An aspartate sits at the very end of the target chain, offering an antibody both a backbone and a negatively charged side chain to hydrogen-bond with. The chain belongs to a cupin domain-containing protein from Candidatus Shapirobacteria, and the binder was an antibody Fv. Every structure and every verdict on binding here came from prediction, not measurement.

The target sequence: MKLLHLAQIPAEGVAHQPEIKKQVLIKNGEIPQLTGFSQAVFKPGQACEEHRHPTMYEVYFLLEGEATLFISGREVKAAKNDCVVIEPGEPHRAVNNSRQDFIWIYFGVATD

The starting Fv: VH: EVQLVESGGGLIQPGGSLRLSCAASGFTFSLRSMSWVRQAPGKGLEWVSVISRFGITAYADSVKGRFTISRDNSKNTLYLQMSSLRAEDTAVYYCARGKQRRFAYWGQGTMVTVSS VL: DIQMTQSPFTLSASVGDRVTITCRASQSIDGFLNWYQQKPGKAPKLLIYASSRLQSGVPSRFSGSESGTDFTLTISSLQPEDFATYYCQQSNSETWTFGQGTKVEIK

Here is the predicted structure of the unmutated complex.
């Protein structure tokens, strides 16, 4: 059994975009097929680069604010209590086009 | 016992085409991602391509547009169709079974030589 | 592409030595790092996955660690069967990349 307190998790930079801060609760490799479990904060104007993963789902759950995602060329807005599932192979990126921070939890699930 | 057996390697002239096969057994082939990894003589490993359990693919930039990975789950077989071959494609080609973004199982490799 | 830079390229060691091999990623790879061993004429063998987790059947003298973009494979007491070439490999991005390899030779 493991109990983790988010307030005690050090912030670190997101891959490719180190100014975007995340807190990693569960690291890749700790739980089979789970590639991580994190919370991240995007300040207004912050964006991550487009990428795709042929062998992984990604799941995002909005805790606060509004995220703008581009998934396979389609714009999707997600706000508090929305859940976004990225299917394997879907190109995706996100940006904060609002004037407030957004906060989400996210994780990946390996397809094999 | 997991087994991966590559075949179809050989000598080919530059500009030629060749299809590699990898016969898989000892596991549920349709549930795994599969990759090709190559190694030029005396050189390091180079990942070539992946195909997911759902048929979603990705390629190394060095082969994109020239190589096509595919699978036939009814035959438990992975394929690599190679075209517009170059001397730089000379390598041993390994079939590798993916699991959670790592390669625990590899075939013996098949040699592809591209020379005039 | 995420470049993986291994060092050293060649390492001479004796049986019983502690051996350390380093791999540096050109950017953060979120712990998506594997280590492989390869002997001449053989396919690679997975040793470590997720930067520090030991693959089933691999001796406990092998260990992996990470600090930022720096990753280390350690062999605590080198055995005769450990003379081989070692590769790191990242699997964070869409395209996966190997380091150039480190050959561990008998001193």
């Amino acid at each position: 059994m493991k109990l983790l307190h988010l307030a005690q998790i050090p912030a670190e930079g997101v891959a490719h975009q180190p100014e975007i801060k995340k807190q990693v609760l569960i690291k890749n490799g700790e739980i089979p097929q789970l590639t991580g479990f994190s919370q991240a904060v995007f300040k207004p104007g912050q964006a991550c680069e487009e990428h795709r993963h042929p062998t992984m789902y990604e799941v995002y759950f909005l805790l606060e604010g509004e995220a703008t995602l581009f998934i396979s060329g389609r714009e999707v807005k997600a706000a508090k209590n929305d859940c976004v599932v990225i299917e394997p192979g879907e190109p995706h990126r996100a940006v904060n086009n609002s004037r407030q921070d957004f906060i989400w939890i996210y994780f990946g699930v390996a397809t094999d | 016992e997991v087994q991966l057996v590559e075949s179809g390697g050989g000598l080919i002239q530059p500009g030629g085409s060749l299809r590699l096969s990898c016969a898989a057994s000892g596991f549920t082939f349709s549930l795994r991602s599969m990759s090709w990894v190559r190694q030029a003589p005396g050189k390091g490993l180079e990942w070539v391509s992946v195909i997911s359990r759902f048929g979603i693919t990705a390629y190394a930039d060095s082969v994109k547009g020239r190589f096509t990975i595919s699978r036939d789950n009814s035959k438990n077989t992975l394929y690599l169709q190679m075209s517009s071959l170059r001397a730089e494609d000379t390598a041993v080609y390994y079939c590798a079974r993916g699991k959670q973004r790592r390669f625990a199982y590899w075939g013996q490799g098949t040699m592809v030589t591209v020379s005039s | 592409d995420i470049q993986m830079t291994q060092s050293p390229f060649t390492l001479s060691a004796s049986v019983g030595d502690r051996v350390t091999i380093t791999c540096r990623a050109s950017q953060s790879i979120d712990g998506f790092l594997n280590w492989y061993q390869q002997k001449p004429g053989k396919a690679p063998k997975l040793l470590i996955y997720a930067s520090s987790r030991l693959q089933s059947g691999v001796p406990s003298r092998f260990s992996g660690s990470e600090s930022g973009t720096d990753f280390t494979l350690t062999i605590s007491s080198l055995q005769p069967e450990d003379f081989a070439t070692y590769y790191c490999q990242q699997s964070n991005s869409e395209t996966w990349t190997f380091g150039q390899g480190t050959k561990v030779e008998i001193k």

Numbering runs sequentially along each chain. Binder residues carry HC (heavy chain) or LC (light chain), and unprefixed residues are the target's. At the outset, HC Ser33 hydrogen-bonded to that aspartate, Asp112, while CDR-H2 lay against Pro54, Pro88 and Thr111. LC Asp30 and LC Glu94 formed salt bridges with Lys22 and Arg52. A script proposed changes, and each candidate faced the incumbent, the best design so far.

Benchmarked against the starting design, HC Leu31→Lys with HC Gln100→Arg ranked about equal for predicted binding and was set aside. HC Arg100 hydrogen-bonded to the side chain of Gln33 instead of its backbone, roughly trading one bond for another. HC position 31 only grazed the target with either residue.

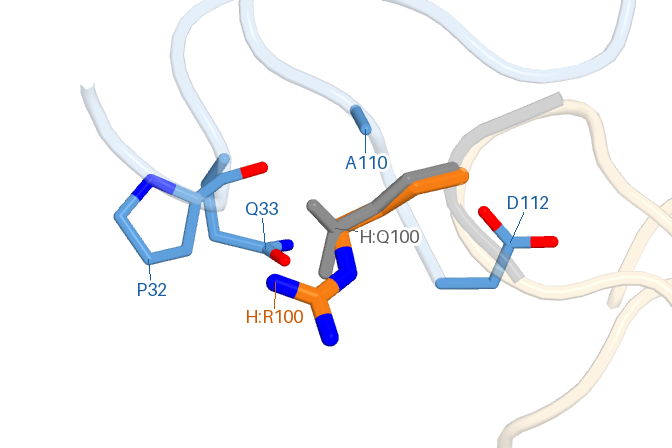
HC Gln100→Arg near Gln33, Ala110 and Asp112, with the old side chain gray, the new one orange and target residues blue. Here and below, any dashes link polar atoms that lie close in one sampled model; the description keeps to bonds found in a majority of the models.

HC Arg32→Tyr with HC Lys99→Ser was predicted to enhance affinity, and became the incumbent. Both positions merely brushed Asp112, before and after, so their own contacts did not explain the gain. Nearby, HC Gln100 left Ala110 and bonded to Asp112 backbone to backbone, while HC Val50 met Pro54.

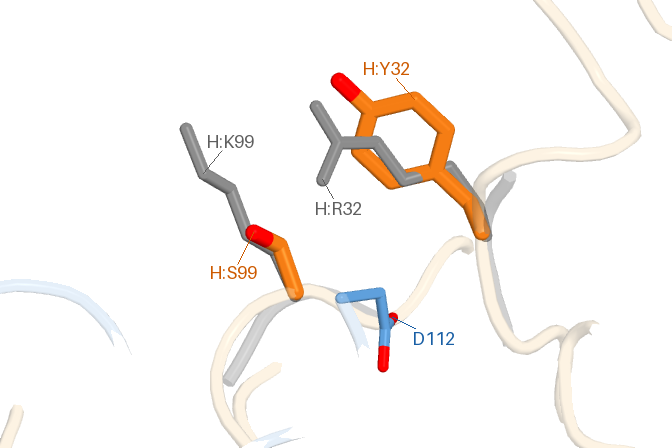
HC Lys99→Ser and HC Arg32→Tyr beside Asp112.

With HC Ile56→Asn and LC Phe32→Ser built in, the Fv was expected to be a looser partner. HC Asn56 lost touch with Pro88, and LC Ser32 swapped packing against Asn28 and Thr35 for a hydrogen bond to Asn28. New polar contacts apparently could not repay the lost nonpolar ones.

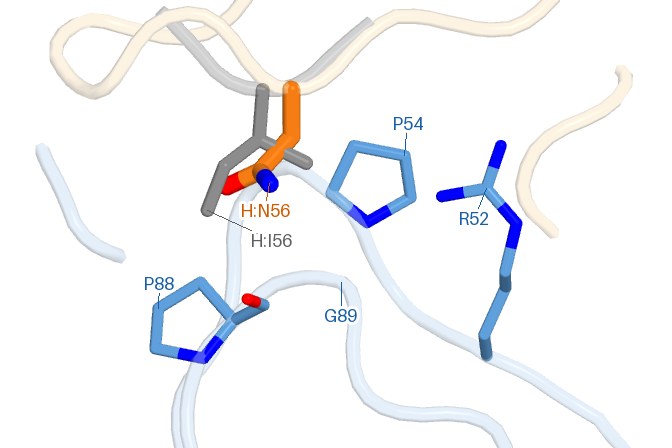
HC Ile56→Asn among Pro54, Pro88 and Gly89.

For HC Tyr32→Arg, HC Gly98→Lys, HC Arg101→Pro and LC Ala50→Thr together, affinity was estimated to be far below the incumbent's. HC Lys98 gained a hydrogen bond to Thr55, but HC Pro101 lost one, and HC Gln100 released the Gln33 backbone. Replacing a flexible glycine and adding a rigid proline may have distorted CDR-H3.

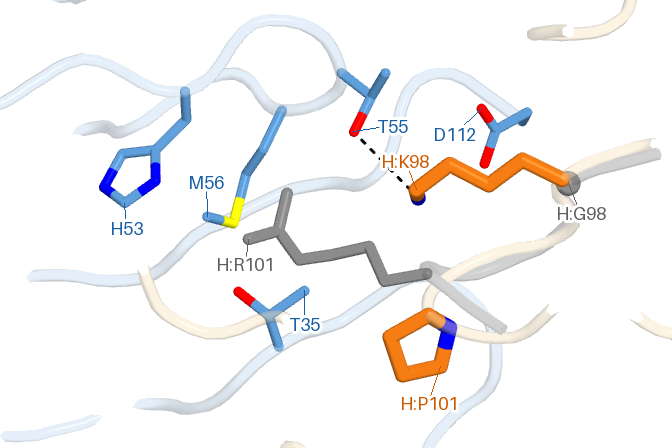
HC Arg101→Pro and HC Gly98→Lys near Thr55, Met56 and Asp112.

The predicted interface for HC Leu31→Lys with LC Gly31→Ser looked better than the incumbent's, and both changes were carried forward. LC Ser31 kept the glycine's backbone hydrogen bond to Asn28, and LC Ala50 settled against that same asparagine. HC Lys31 remained peripheral. The serine may have steadied its loop, though it was never tested alone.

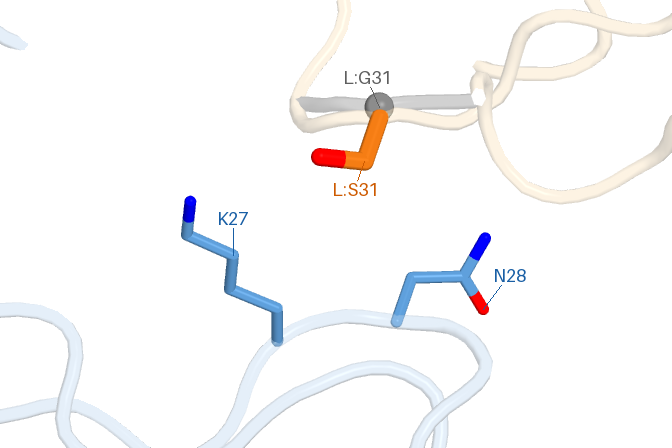
LC Gly31→Ser beside Lys27 and Asn28.

Against this incumbent, HC Gly98→Tyr with LC Gln27→Asn ranked far lower for predicted binding. LC Asn27, a carbon shorter, still touched His16 but no longer hydrogen-bonded to it. HC Tyr98 leaned on Thr55, and once again a side chain at this position coincided with HC Gln100 losing the Gln33 backbone.

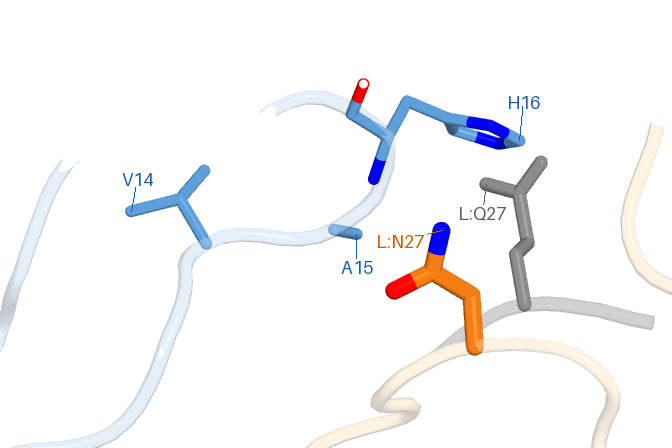
LC Gln27→Asn beside Ala15 and His16.

Combining HC Tyr32→Leu, HC Gln100→Glu, HC Arg101→Glu and LC Phe32→Trp was predicted to reduce affinity sharply. HC Leu32 added packing on Asp112 and LC Trp32 reached Met56, but HC Glu100 gave up Pro32 and the bond to Gln33. Two new carboxylates near the acidic Asp112 were plausibly unwelcome, even though HC Glu101 kept the bond to Thr55.

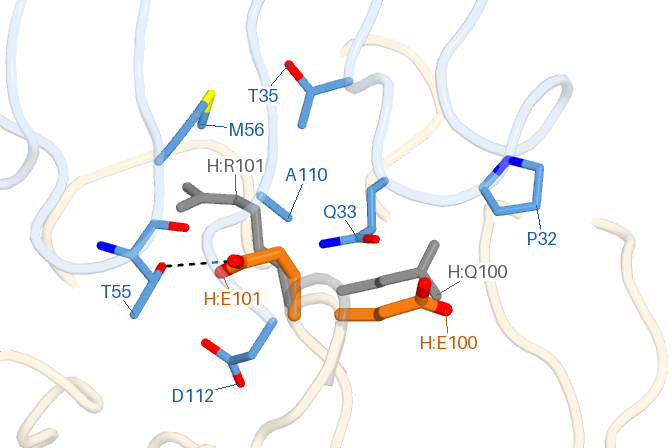
HC Gln100→Glu and HC Arg101→Glu near Gln33, Thr55 and Asp112.

Given HC Phe54→Trp, HC Ile56→Val, HC Ser99→Asp and HC Arg101→Ile, the target was expected to find a much looser partner. HC Trp54 reached Pro88, while the smaller HC Val56 let go of it and of Gly89. HC Ile101 exchanged the Thr55 bond for packing on Thr35 and Ala110. HC Asp99 put another acid near Asp112, and HC Ser33 lost its backbone bond there, leaving several possible causes.

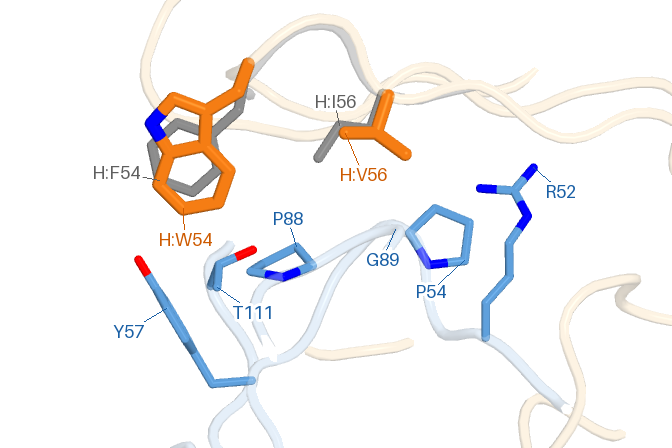
HC Ile56→Val and HC Phe54→Trp near Pro54, Tyr57, Pro88 and Thr111.

The affinity of a candidate carrying HC Lys31→Leu, HC Phe54→Tyr, HC Ala58→Ser and HC Arg101→Met was estimated to be close to that of the incumbent, which stayed. HC Tyr54 hydrogen-bonded to Tyr57 where phenylalanine had packed, and HC Met101 traded the Thr55 bond for contact with Ala110. That bond seemed dispensable. The other changes lay at the fringe.

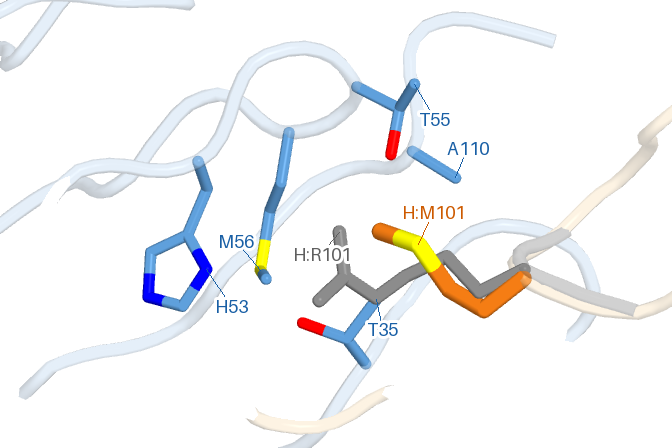
HC Arg101→Met near Thr35, Thr55 and Ala110.

With HC Ile56→Thr and LC Arg53→Ile, the modelled interface looked worse. HC Thr56 touched only Pro54, abandoning Pro88 and Gly89. Proline rings offer nonpolar surface that a small, polar side chain covers poorly. LC Ile53 stayed on Gly29 but lost the arginine's hydrogen bond there and its contact with Glu30.

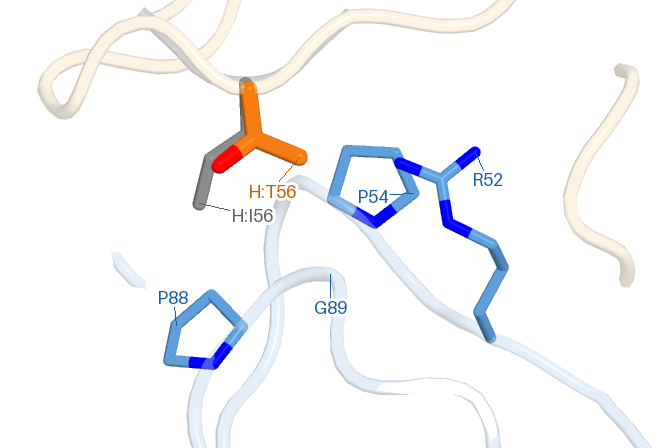
HC Ile56→Thr among Pro54, Pro88 and Gly89.

Benchmarked against the incumbent, HC Gly98→Arg with LC Ser28→Ile ranked far lower in predicted binding. LC Ile28 rested on Ala15 as serine had. HC Arg98 formed no salt bridge with Asp112, while HC Ser33 lost its backbone bond to that residue and HC Gln100 slipped from the Gln33 backbone to its side chain. Bulk at HC position 98 again seemed to unsettle its neighbors.

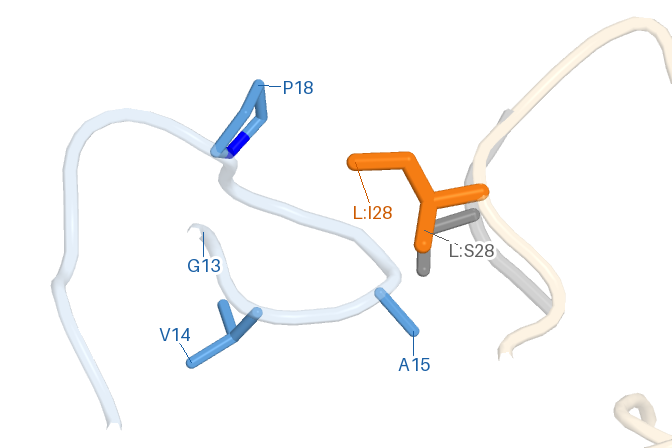
LC Ser28→Ile near Val14, Ala15 and Pro18.

HC Tyr32→Pro, HC Gly98→Asn, LC Ser28→Gly and LC Ser31→Thr together were predicted to reduce affinity. The light chain gained hydrogen bonds, from LC Gly28 to Ala15 and LC Thr31 to Asn28, though LC Ala50 left Asn28. The new heavy-chain residues hardly met the target, but HC Arg53 lost its bond to the Thr111 backbone, perhaps because the loops shifted.

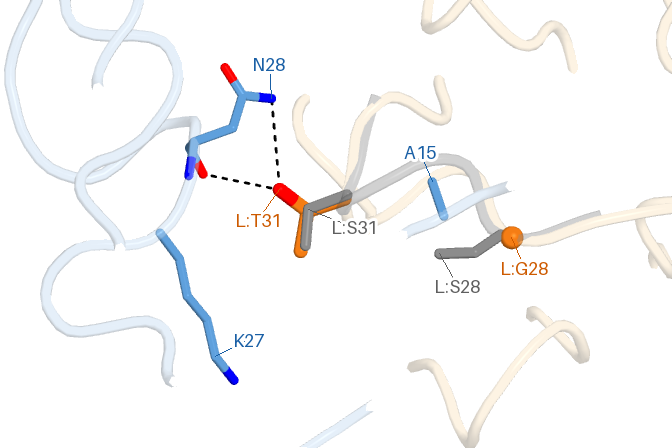
LC Ser31→Thr and LC Ser28→Gly near Ala15, Lys27 and Asn28.

Engineering in HC Ser33→Asn and HC Ile56→Val was expected to loosen the partnership. HC Asn33 kept its bonds to Asp112 and added contacts with Thr55 and Thr111, but HC Val56 fell short of Gly89 and HC Gln100 left Pro32. Every candidate replacing that isoleucine had fared worse, although always with other changes aboard.

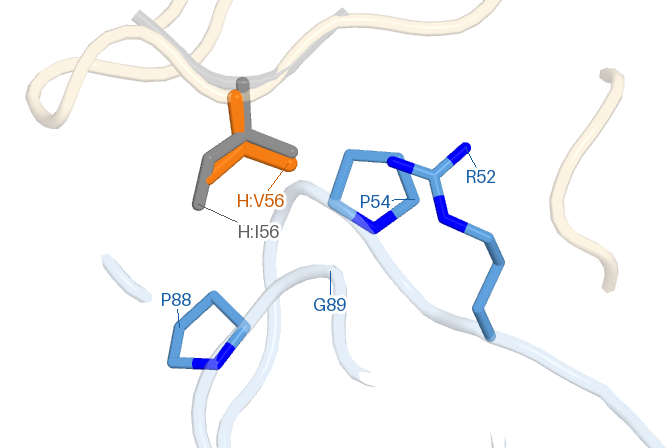
HC Ile56→Val among Pro54, Pro88 and Gly89.

For HC Ser33→Lys with LC Asp30→Ala, estimated affinity was far lower than the incumbent's. The complex could not be modelled with confidence, so the new contacts were unknown. The changes removed the hydroxyl that bonded to Asp112 and the carboxylate that paired with Lys22, and either loss could have mattered.

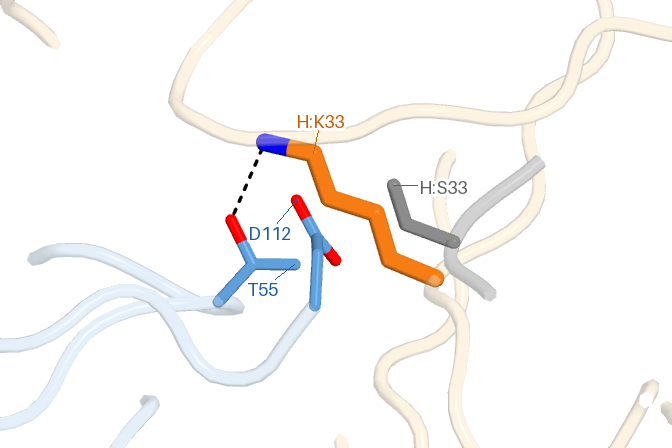
HC Ser33→Lys beside Thr55 and Asp112.

The predicted interface for LC Ser51→Ala with LC Arg53→Tyr looked about equal, leaving the incumbent in place. LC position 51 made no lasting contact either way. LC Tyr53 lay on Gly29, without the arginine's hydrogen bond or its reach to Glu30. Isoleucine had shed the same contacts, which hinted that HC Thr56 had been the costlier change in that pair.

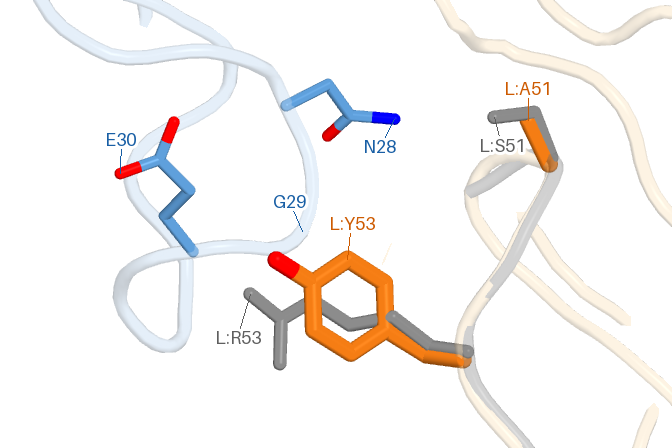
LC Arg53→Tyr and LC Ser51→Ala near Asn28, Gly29 and Glu30.

Set beside the incumbent, LC Phe32→Trp with LC Arg53→Lys ranked lower for predicted binding. The larger ring found nothing beyond Asn28 and Thr35, and LC Lys53 scarcely reached Gly29. Covering that glycine may have mattered more than keeping a positive charge.

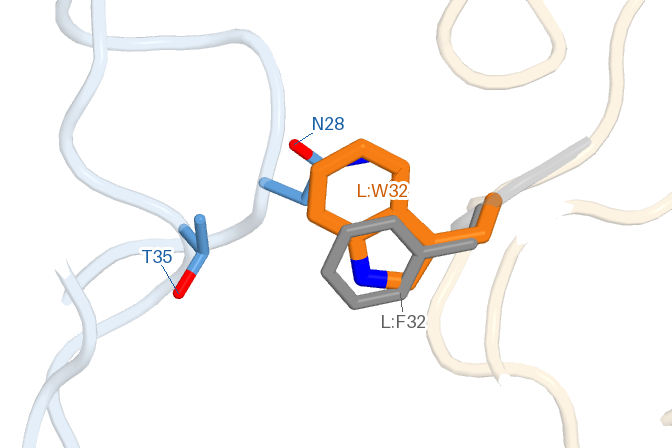
LC Phe32→Trp against Asn28 and Thr35.

HC Phe54→Tyr, HC Gln100→Arg, HC Arg101→Leu and LC Arg53→Tyr together were predicted to enhance affinity, and this candidate took over. CDR-H3 rearranged. HC Arg100 left Gln33 for His53 and Met56, hydrogen-bonding to the histidine and, through its backbone, to Thr55. HC Leu101 packed on Gln33 and Ala110, and HC Ser99 bonded to the Asp112 backbone. HC Tyr54 both bonded to and packed on Tyr57 while reaching Pro88, and LC Tyr53 covered Gly29. All but the leucine had appeared in tied candidates, so the gain may have depended on the combination.

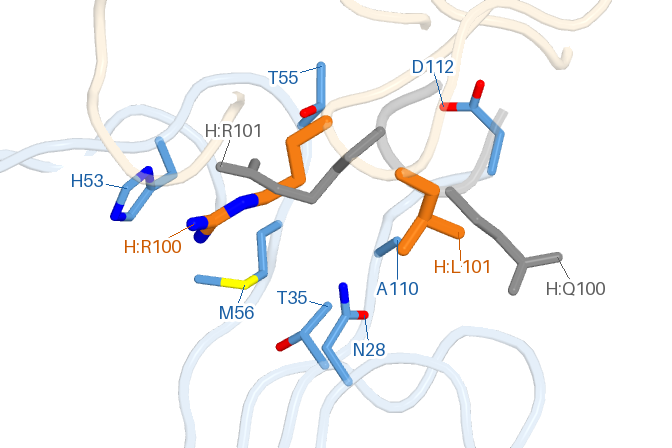
HC Gln100→Arg and HC Arg101→Leu near His53, Thr55, Met56 and Ala110, with the old binder laid onto the new pose.

With LC Ser28→Ala and LC Asp30→Glu, the Fv was expected to be an essentially unchanged partner, and the incumbent stood. LC Ala28 still touched Ala15. LC Glu30 kept the Lys22 salt bridge, added contact with Ala15 and no longer sat close to the like-charged Glu12, but HC Arg100 lost its bond to His53.

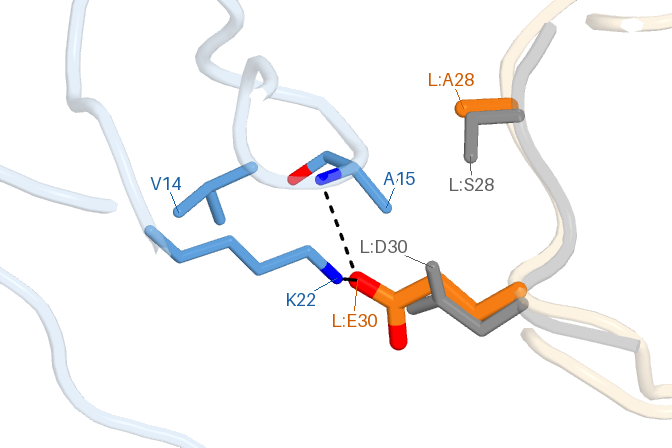
LC Asp30→Glu and LC Ser28→Ala near Ala15 and Lys22.

The best design overall ranked far above the start in predicted binding, with a confidently modelled interface. It carried HC Lys31, HC Tyr32, HC Tyr54, HC Ser99, HC Arg100, HC Leu101, LC Ser31 and LC Tyr53.

Its sequence: VH: EVQLVESGGGLIQPGGSLRLSCAASGFTFSKYSMSWVRQAPGKGLEWVSVISRYGITAYADSVKGRFTISRDNSKNTLYLQMSSLRAEDTAVYYCARGSRLRFAYWGQGTMVTVSS VL: DIQMTQSPFTLSASVGDRVTITCRASQSIDSFLNWYQQKPGKAPKLLIYASSYLQSGVPSRFSGSESGTDFTLTISSLQPEDFATYYCQQSNSETWTFGQGTKVEIK

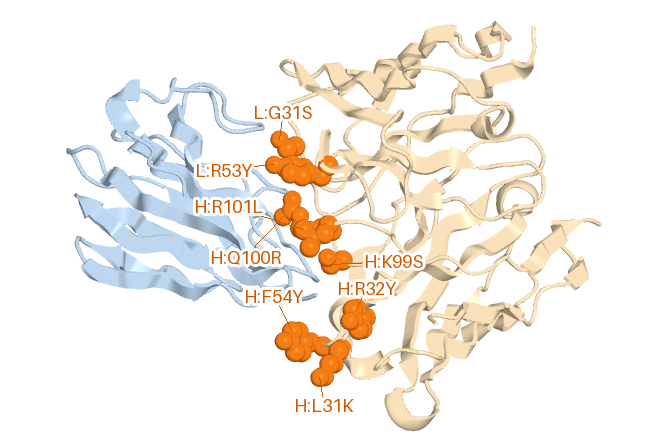
The whole final complex, with the target pale blue, the binder pale orange and side chains that differ from the start as orange spheres.

Since changes always came in groups, the lessons were inferences. On the heavy chain, the predictions favored small hydrogen-bonding residues around Asp112, namely HC Ser33 and HC Ser99. They favored HC Ile56 spanning Pro54, Pro88 and Gly89, an aromatic HC Tyr54 against Tyr57 and Thr111, and HC Arg100 toward His53 paired with nonpolar HC Leu101 on Ala110. HC Arg53 held the Thr111 backbone.

On the light chain, they favored LC Gln27 reaching His16, an acid at LC position 30 for Lys22, LC Ser31 and LC Phe32 against Asn28, and tyrosine or arginine at LC position 53 over Gly29. LC Glu94 remained paired with Arg52. The predictions argued against replacing HC Gly98, shrinking HC Ile56, putting lysine at HC position 33 or adding acids to CDR-H3, and extra contacts rarely paid when established ones were lost.